# Fitting a minibinder to a viral ankyrin repeat protein

The target is an ankyrin repeat protein from Megamimivirinae, possibly just one domain of it: MEILTENEEINKLPELMSTDEYQNTAFQQYYFAKITKLGYLEIMKMMIDNGFNIKIFYNICMNTACKNGLLDVVKFLIENKYKPDKPCEHYAVTLAFEHNHTDILKYLIDNNYVKYNVRFSLKSIELVMDRKYYDSLKYISTLSDFNKRKVIMVAKKNQIDWVDIFVA

The starting design is a minibinder of 64 residues: MTKEEALEILIEYARRRAPHDWPYIEKQLKKMSPNIDKAISFLIAYLMFVDDRFDPKKYLEVLK

A model of the two together, with the target as the first chain:
Amino acid sequence: MEILTENEEINKLPELMSTDEYQNTAFQQYYFAKITKLGYLEIMKMMIDNGFNIKIFYNICMNTACKNGLLDVVKFLIENKYKPDKPCEHYAVTLAFEHNHTDILKYLIDNNYVKYNVRFSLKSIELVMDRKYYDSLKYISTLSDFNKRKVIMVAKKNQIDWVDIFVA
Amino acid sequence: MTKEEALEILIEYARRRAPHDWPYIEKQLKKMSPNIDKAISFLIAYLMFVDDRFDPKKYLEVLK
């Protein structure tokens, strides 16, 4: 099996799906991972409609979408209710926060898909602050006094003016 | 390489590179036992998600 470039793989998927090679479960799972990381939602839907078992990969798909800023994939996973009892684990929320995907944070939290108190570790806040991801810092500060106090504490520790975080 | 060797390598890789996911991975591998092809296929896909530097090629060849 030859490994193609990302564009070559995507362009060949309709052709590949009709071959005996594609009917191999490993081949399907490999391509599903590749197209999901790239955010090709329509191809993801096509593969699931053709029998790909999304449920065993649900959490890692959610983690990947949150890490990579793929809001349409996040919405797809949740709105199709593949895992209705716990649609979003805390780690996925942490990944969206650490990678400054505030649109994903707002979607998950404001719509109550995260059903526990959302608290971010000092390590995560230090990382986000070092990266200057102020939108995410501002947002989590609105969620609770606990998160806001942590943001201010880390800013003081690192000699960062908290006005820059909240005004920027 | 043999399928058993590939599985052992992939398990070690997953334990080191996907520690947050390892409890779930282990649970799924137990459900797939003794289907080694299924276990290898699952690990390849999972590691493709987790680690951008993971090269699946030689492990895909084992499943031919």
């Amino acid at each position: 099996m030859e490994i193609l470039t990302e564009n070559e793989e995507i362009n060949k998927l309709p052709e590949l799906m009709s071959t005996d090679e594609y009917q191999n479960t490993a081949f399907q799972q490999y391509y599903f991972a590749k197209i999901t990381k790239l955010g090709y939602l329509e191809i993801m839907k096509m593969m699931i409609d053709n029998g790909f078992n999304i449920k065993i990969f649900y959490n890692i798909c959610m983690n990947t979408a949150c890490k990579n800023g793929l809001l349409d994939v996040v919405k797809f996973l949740i709105e199709n209710k593949y895992k209705p009892d716990k649609p979003c684990e805390h780690y996925a929320v942490t990944l969206a926060f650490e990678h400054n995907h505030t649109d994903i944070l707002k979607y998950l939290i404001d719509n109550n898909y995260v059903k526990y108190n959302v608290r971010f570790s000092l390590k995560s806040i230090e990382l986000v602050m070092d990266r200057k991801y102020y939108d995410s810092l501002k947002y989590i500060s609105t969620l609770s006094d606990f998160n806001k106090r942590k943001v201010i504490m880390v800013a003081k520790k690192n000699q960062i003016d908290w006005v820059d975080i909240f005004v920027a | 390489m043999t399928k058993e060797e590939a599985l052992e390598i992939l398990i070690e890789y997953a334990r080191r590179r996907a520690p947050h996911d390892w409890p779930y991975i282990e649970k799924q591998l137990k459900k797939m036992s003794p289907n080694i092809d299924k276990a290898i296929s699952f690990l390849i896909a999972y590691l493709m998600f987790v680690d951008d530097r993971f090269d699946p090629k030689k492990y895909l060849e084992v499943l031919k």

The site is mostly helical. It includes the target's A26, Q29, Y30, A33, T36 and K37, loop residues I56 and F57, and I60, T64 and Y91. The binder's third helix lies across it, flanked by the second and fourth.

All structures and outcomes here come from computation, and none was measured in an experiment. Each step makes substitutions in the binder and compares the result with the baseline, the best design up to that point.

## Step 1: H20E, A45L, D51Q

Problem: Binder H20, in helix 2, rests on target Y91. A45, in helix 3, sits against target Q29 and F57, and loop residue D51 grazes target K37. What do H20E, A45L and D51Q do together?

Solution: The variant is expected to be a much weaker binder and is dropped. It cannot be placed reliably on the target. Leucine may crowd the space that alanine occupies, though the other substitutions could contribute.

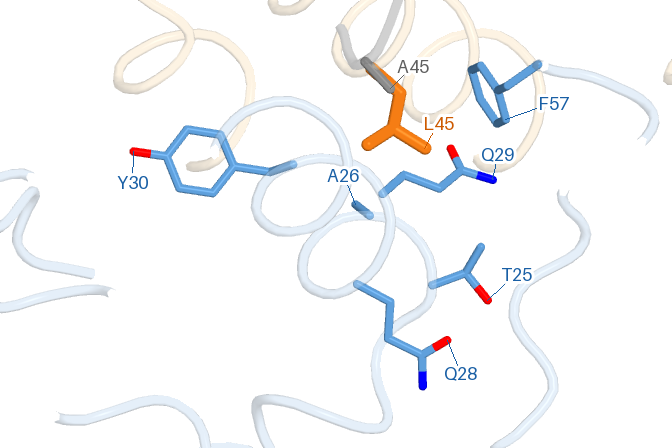
A45L, with the variant laid onto the baseline pose, shows the old side chain in gray, the new one in orange and target residues including Q29 and F57 in blue. Only one of the repeated predictions is pictured each time, with dashes for its possible hydrogen bonds; the text follows the consensus of the predictions, so the two can differ.

## Step 2: R53D

Problem: Binder R53 lies in a loop, with no lasting target contact. Does reversing its charge with R53D matter?

Solution: Predicted binding is essentially unchanged, so the baseline stays. Aspartate also makes no steady contact, which probably explains the indifference.

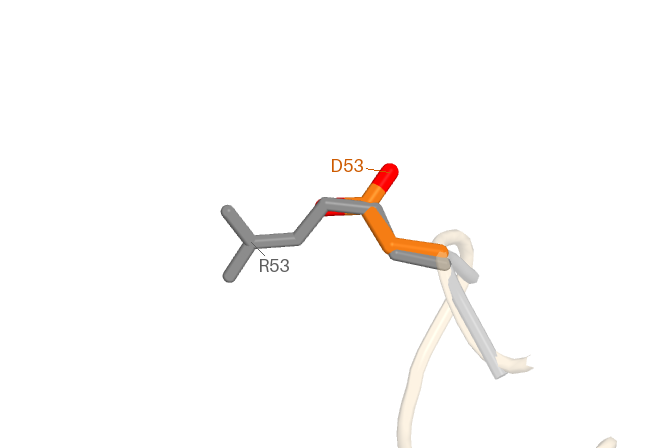
R53D is shown with no target residue close enough to draw.

## Step 3: Y46F

Problem: Binder Y46, in helix 3, lies against target F57 and I60. What happens when Y46F removes its hydroxyl?

Solution: The prediction comes out level, and tyrosine stays. Phenylalanine touches the same residues, suggesting that the ring makes the contact and the hydroxyl adds little.

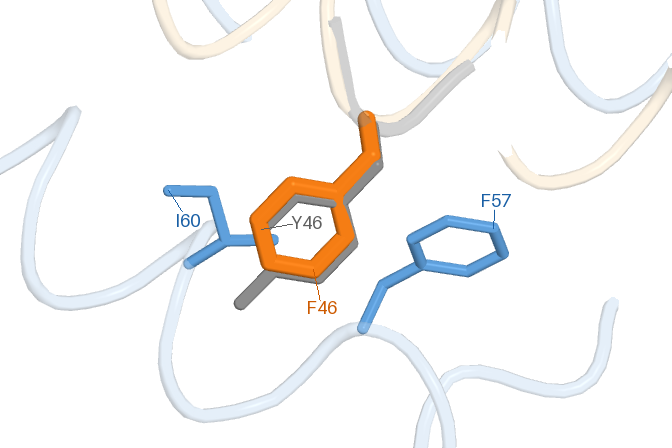
Y46F is shown beside target F57 and I60.

## Step 4: A45L, Y46L, F49A

Problem: In binder helix 3, A45 meets target Q29 and F57, Y46 meets F57 and I60, and F49 covers target F32, A33, T36, F57, I60, C61 and T64. How do A45L, Y46L and F49A fare?

Solution: They are predicted to impair binding severely and are discarded. No convincing complex emerges. Adding bulk at 45 while removing both rings plausibly spoils the hydrophobic fit.

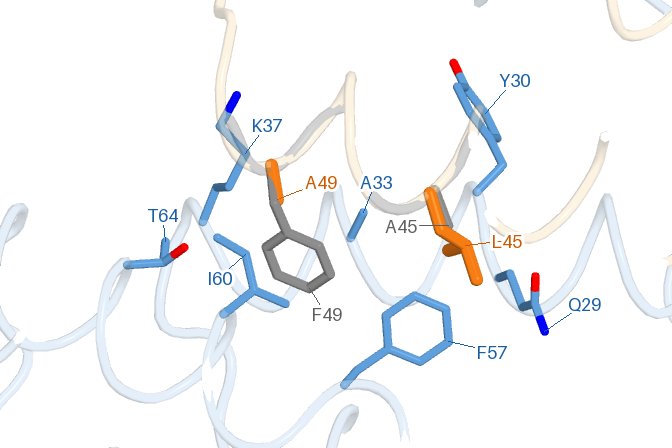
F49A and A45L are laid onto the baseline pose near target Q29, A33, F57 and I60.

## Step 5: D21E

Problem: Binder D21, in helix 2, only brushes target I60 and N63. What does the longer side chain of D21E change?

Solution: Little changes in predicted binding, and the baseline holds. Glutamate reaches far enough to lean on target I60, but this contact seems to be worth little.

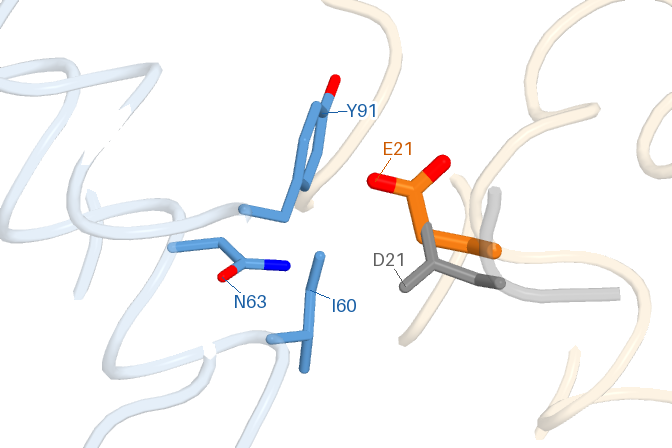
D21E appears with target I60, N63 and Y91.

## Step 6: S41V, Y46M, D52W

Problem: Binder S41, in helix 3, touches target A26 and hydrogen-bonds to its backbone and to Q29. Y46 contacts target F57 and I60, while loop residue D52 forms a salt bridge with target K37. What follows from S41V, Y46M and D52W?

Solution: The variant comes out far behind in the prediction, lacks a dependable binding position and is dropped. Valine has no hydroxyl and tryptophan no charge, so lost polar interactions are a likely cause, though no single substitution can be blamed.

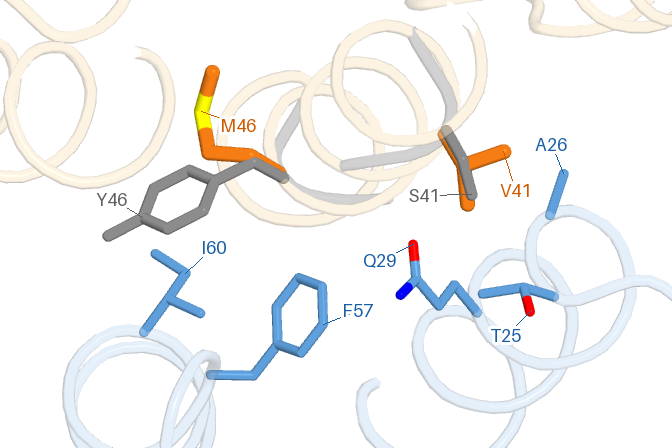
S41V and Y46M are laid onto the baseline pose beside target A26, Q29, F57 and I60.

## Step 7: H20A, K31P, F49M

Problem: Binder H20 touches target Y91, K31 in helix 2 has no steady partner, and F49 fills the patch around target A33, F57 and I60. Where do H20A, K31P and F49M leave the design?

Solution: It is expected to bind about as well as the baseline, which stays. Neither A20 nor P31 engages the target, while M49 contacts target A33, T36, I60 and C61. Binder F42, D52 and L63 pick up target I56, K67 and A26, respectively. Gains and losses may cancel, especially as proline tends to disturb helices.

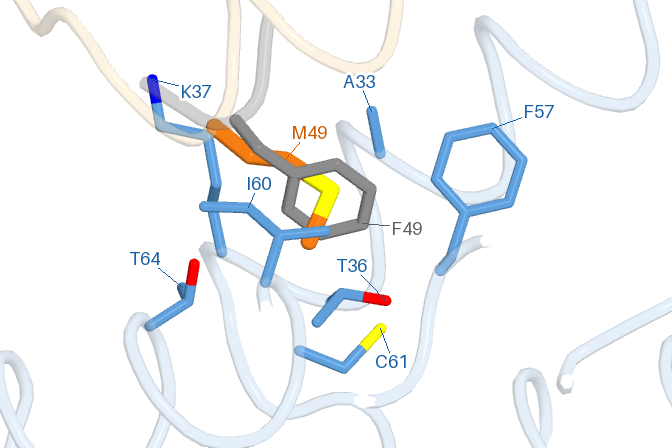
F49M is shown among target A33, T36, I60 and C61.

## Step 8: F49H

Problem: Binder F49 spans a largely hydrophobic patch that includes target F32, F57 and T64. How does the smaller, polar ring of F49H do?

Solution: Predicted binding hardly moves, and histidine is not adopted. It retains target A33, T36, I60 and C61, loses F32 and F57, and hydrogen-bonds to T64. Binder F42 also gains target I56. These additions may offset the lost packing.

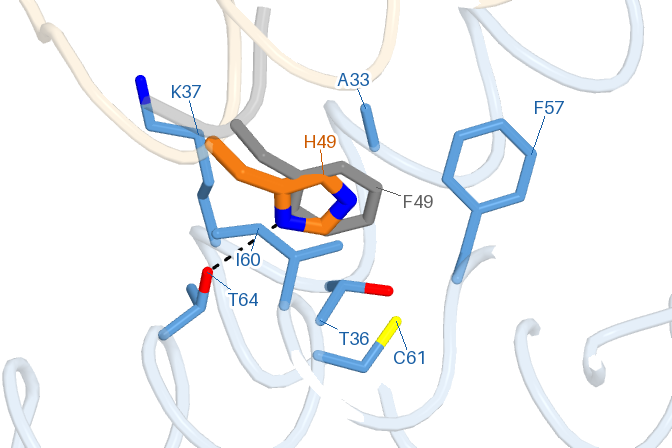
F49H is drawn with target A33, T36, I60, C61 and T64.

## Step 9: A45F, Y46L, K64F

Problem: Binder A45 adjoins target Q29 and F57, Y46 rests on F57 and I60, and terminal K64 has no stable contact. What is the effect of A45F, Y46L and K64F?

Solution: The combination is predicted to weaken binding greatly and is set aside. F45 adds target F32 and A33, and F64 reaches target N24 and F27. However, L46 loses target F57, binder F49 loses target F32 and F57, and binder V50 loses target I60. The ring at 45 may be displacing its neighbours, so new contacts need not mean a better fit.

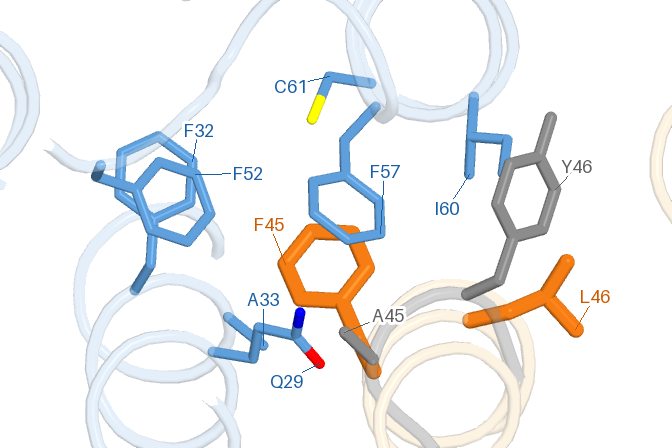
A45F and Y46L appear beside target Q29, F32, F57 and I60.

## Step 10: H20A, M32L, S41A

Problem: Binder H20 meets target Y91, M32 in helix 2 has no regular partner, and S41 hydrogen-bonds to target A26 and Q29. How do H20A, M32L and S41A compare with the baseline?

Solution: This variant is expected to be a weaker binder and is not kept. A41 still touches target A26 but makes neither hydrogen bond, A20 leaves target Y91, and L32 stays uninvolved. The missing hydroxyl is a reasonable suspect, though H20A may share the cost.

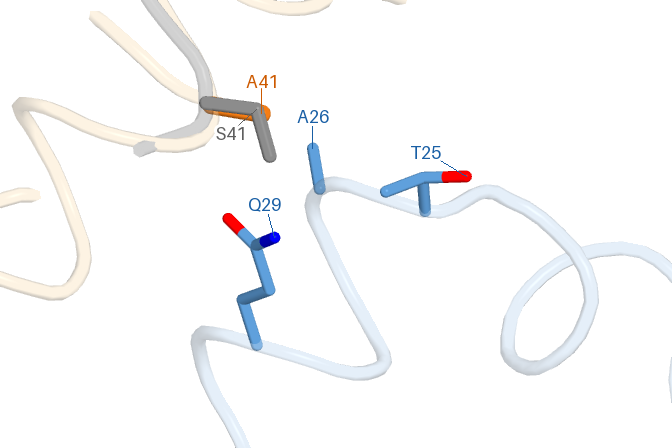
S41A is shown with target T25, A26 and Q29.

## Step 11: A45Y

Problem: Binder A45 points its methyl group at target Q29 and F57. What does A45Y do alone?

Solution: It is predicted to impair binding drastically, and alanine stays. The model finds no trustworthy arrangement for the pair. This lone substitution suggests that space at 45 is tight, consistent with the leucine and phenylalanine variants.

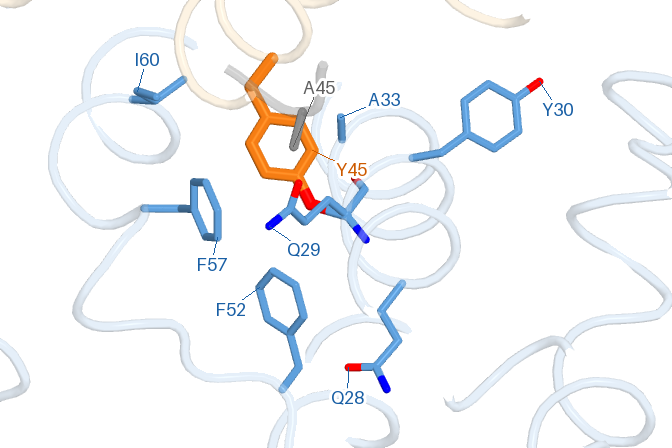
A45Y is drawn among target Q29, Y30, A33 and F57.

## Step 12: H20W, A45T, L60M

Problem: Binder H20 contacts target Y91, A45 contacts target Q29 and F57, and L60 in helix 4 leans on target Y30. What comes of H20W, A45T and L60M?

Solution: The prediction is roughly a tie, leaving the baseline in place. W20 only skims target Y91, T45 touches target F52 and F57, and M60 reaches target F27 as well as Y30. Threonine is apparently small enough to fit at 45.

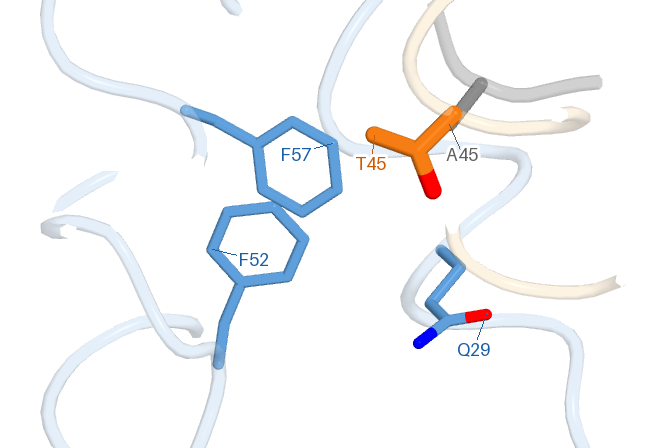
A45T appears with target Q29, F52 and F57.

## Step 13: F49M

Problem: Binder F49 contacts target F32, A33, T36, F57, I60, C61 and T64. What does F49M do by itself?

Solution: It is predicted to strengthen binding and becomes the new baseline. Methionine keeps target A33, T36, F57 and I60, and binder F42 gains target I56. That gain also appeared in level variants, so it is not a sufficient explanation. A flexible hydrophobic chain may simply settle here better than a rigid ring. The other substitutions in step 7 probably masked the benefit.

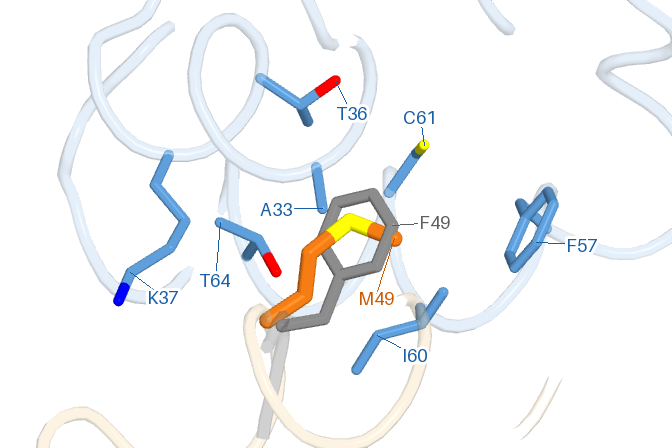
F49M is shown beside target A33, T36, F57 and I60.

## Step 14: D21N, F42M, M49R

Problem: Binder D21 grazes target I60, N63 and Y91. F42, in helix 3, lies on target I56 and F57, and its backbone hydrogen-bonds to target Q29. M49 occupies the patch around target A33 and I60. How do D21N, F42M and M49R perform?

Solution: The design falls far behind in the prediction and is discarded, with its placement left uncertain. Arginine would bring positive charge into a hydrophobic patch near target K37, and losing the ring at 42 could add to the cost.

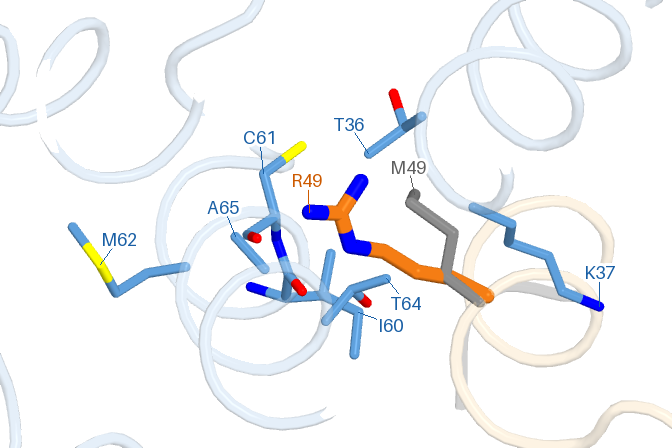
M49R is laid onto the baseline pose near target T36, K37, I60 and T64.

## Step 15: D21S, Y24D, S41L

Problem: Binder D21 lightly touches target I60, N63 and Y91. Y24, in helix 2, rests on target I56 and hydrogen-bonds to its backbone. S41 contacts target A26 and hydrogen-bonds to Q29. What do D21S, Y24D and S41L bring?

Solution: A much weaker binder is expected, so the baseline stands. No well-defined complex results. Aspartate probably cannot match tyrosine's reach or surface, and leucine, like valine and alanine, lacks serine's hydroxyl.

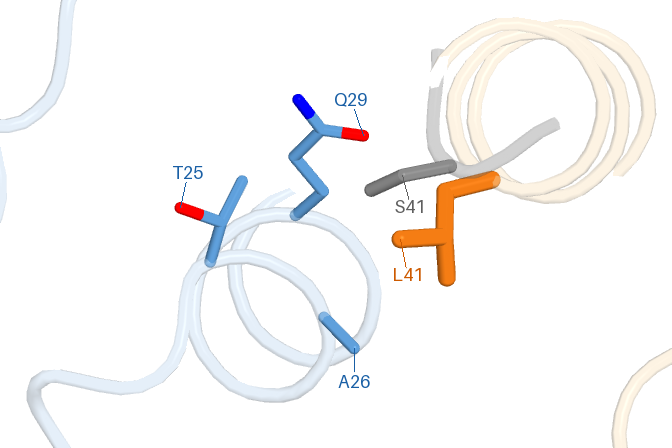
S41L is drawn with target T25, A26 and Q29.

## Step 16: R17E, F42Y, P56A

Problem: Binder R17, in helix 1, has no lasting target contact. F42 lies against target I56 and F57, and P56 in helix 4 touches target Y30. What happens with R17E, F42Y and P56A?

Solution: The variant comes out ahead in the prediction, and all three substitutions enter the baseline. Y42 preserves the ring contacts and adds a hydrogen bond to the backbone of target I56. A56 still meets target Y30, E17 stays clear, and binder M49 gains target K37. The new hydrogen bond is a plausible contributor, but no substitution here is tested alone.

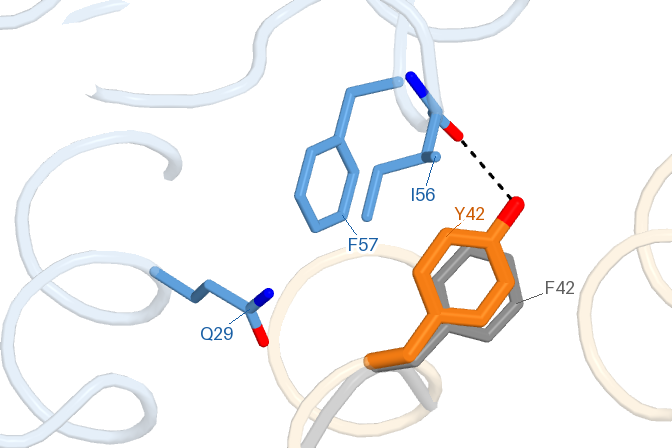
F42Y appears beside target Q29, I56 and F57.

## Step 17: E8K, Q28H, K57L

Problem: Binder E8, in helix 1, has no steady partner. Q28 in its helix 2 touches target I56, and K57 in its helix 4 brushes target Y30. Do E8K, Q28H and K57L make a difference?

Solution: Predicted binding stays about the same, and none is carried forward. K8 remains uninvolved, H28 keeps target I56, L57 settles on target Y30, and binder Y24 gains target N59. These extra contacts seem to add little.

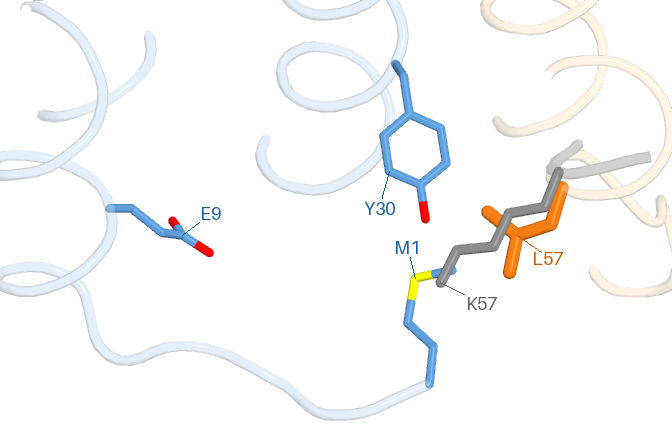
K57L is shown with target M1, E9 and Y30.

## Step 18: H20L, M49Y, K57W

Problem: Binder H20 sits on target Y91, M49 contacts target A33, T36, K37, F57 and I60, and K57 skims target Y30. How does the design take H20L, M49Y and K57W?

Solution: The trio is predicted to weaken binding sharply and is dropped. The binder's position can no longer be modelled with confidence. Phenylalanine and histidine both fit at 49, so a ring alone is unlikely to be the trouble. Tyrosine's extra length might be, as might either other substitution.

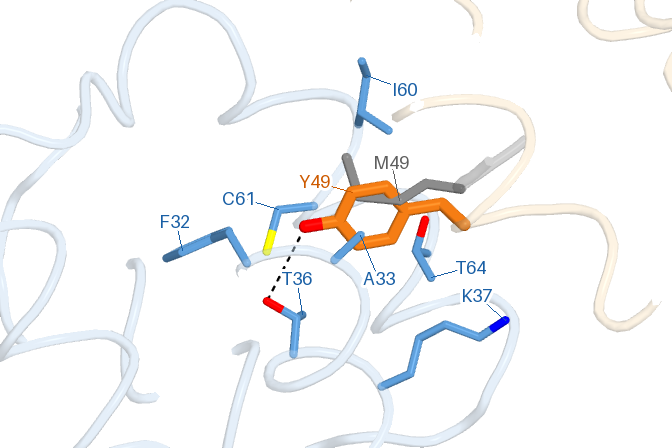
M49Y is drawn among target A33, T36, K37, I60 and T64.

## Step 19: H20S, M32Q, L60I

Problem: Binder H20 contacts target Y91, M32 grazes target I56, and L60 rests on target Y30. What is the result of H20S, M32Q and L60I?

Solution: The variant lands far behind in the prediction and is not retained. S20 hardly reaches target Y91, Q32 makes no steady contact, and binder I60 spreads across target A26, F27 and Y30. Binder D21 and Y24 find new partners, while S41 loses its packing against target A26 and Y42 loses its backbone hydrogen bond to target Q29. The binder may have shifted, but the contacts do not clearly explain so large a drop.

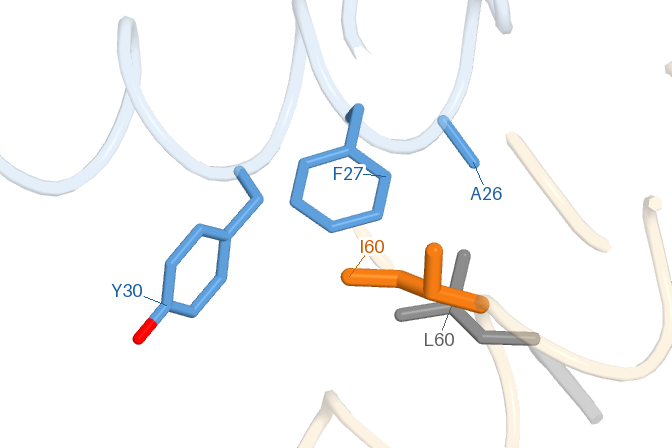
L60I appears with target A26, F27 and Y30.

## The resulting design

The best design overall comes from step 16 and carries R17E, F42Y, F49M and P56A: MTKEEALEILIEYARREAPHDWPYIEKQLKKMSPNIDKAISYLIAYLMMVDDRFDAKKYLEVLK

It is expected to be a much stronger binder than the starting design, and its interface is modelled with confidence.

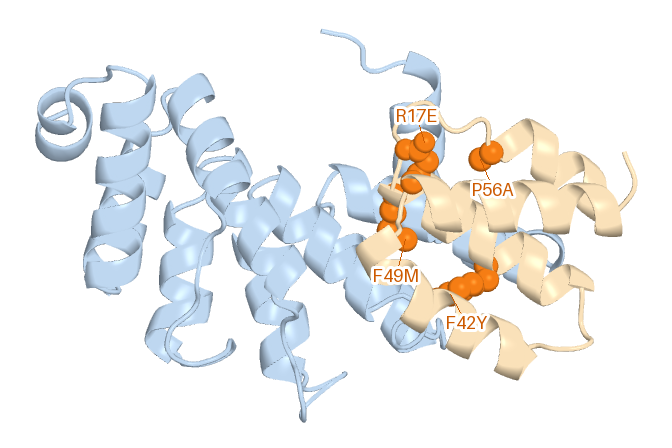
The whole complex shows the target in pale blue, the binder in pale orange and the side chains that differ from the start as orange spheres.

## What this target wants from a binder

The predictions favor a closely fitted helix 3. Binder position 45 needs a small side chain against target Q29 and F57, with alanine preferred and threonine apparently tolerated. At 49, flexible, hydrophobic methionine comes out ahead of phenylalanine, while histidine merely matches phenylalanine. At 46, either tyrosine or phenylalanine can cover target F57 and I60.

Around this core, the best model uses well-placed polar groups. Binder S41 hydrogen-bonds to target Q29, Y24 and Y42 both rest on target I56 and hydrogen-bond to its backbone, and D52 pairs with target K37. Binder M48, A56 and L60 surround target Y30, and H20 meets target Y91. Support for these choices is less direct, since they change only in combinations or, for M48, not at all.

The clearest thing to avoid is bulk at 45. Replacing S41, or putting alanine, arginine or tyrosine at 49, also consistently accompanies weaker predicted binding, though always alongside other substitutions. Extra contacts at the rim bring no clear predicted gain, so preserving the central fit comes first.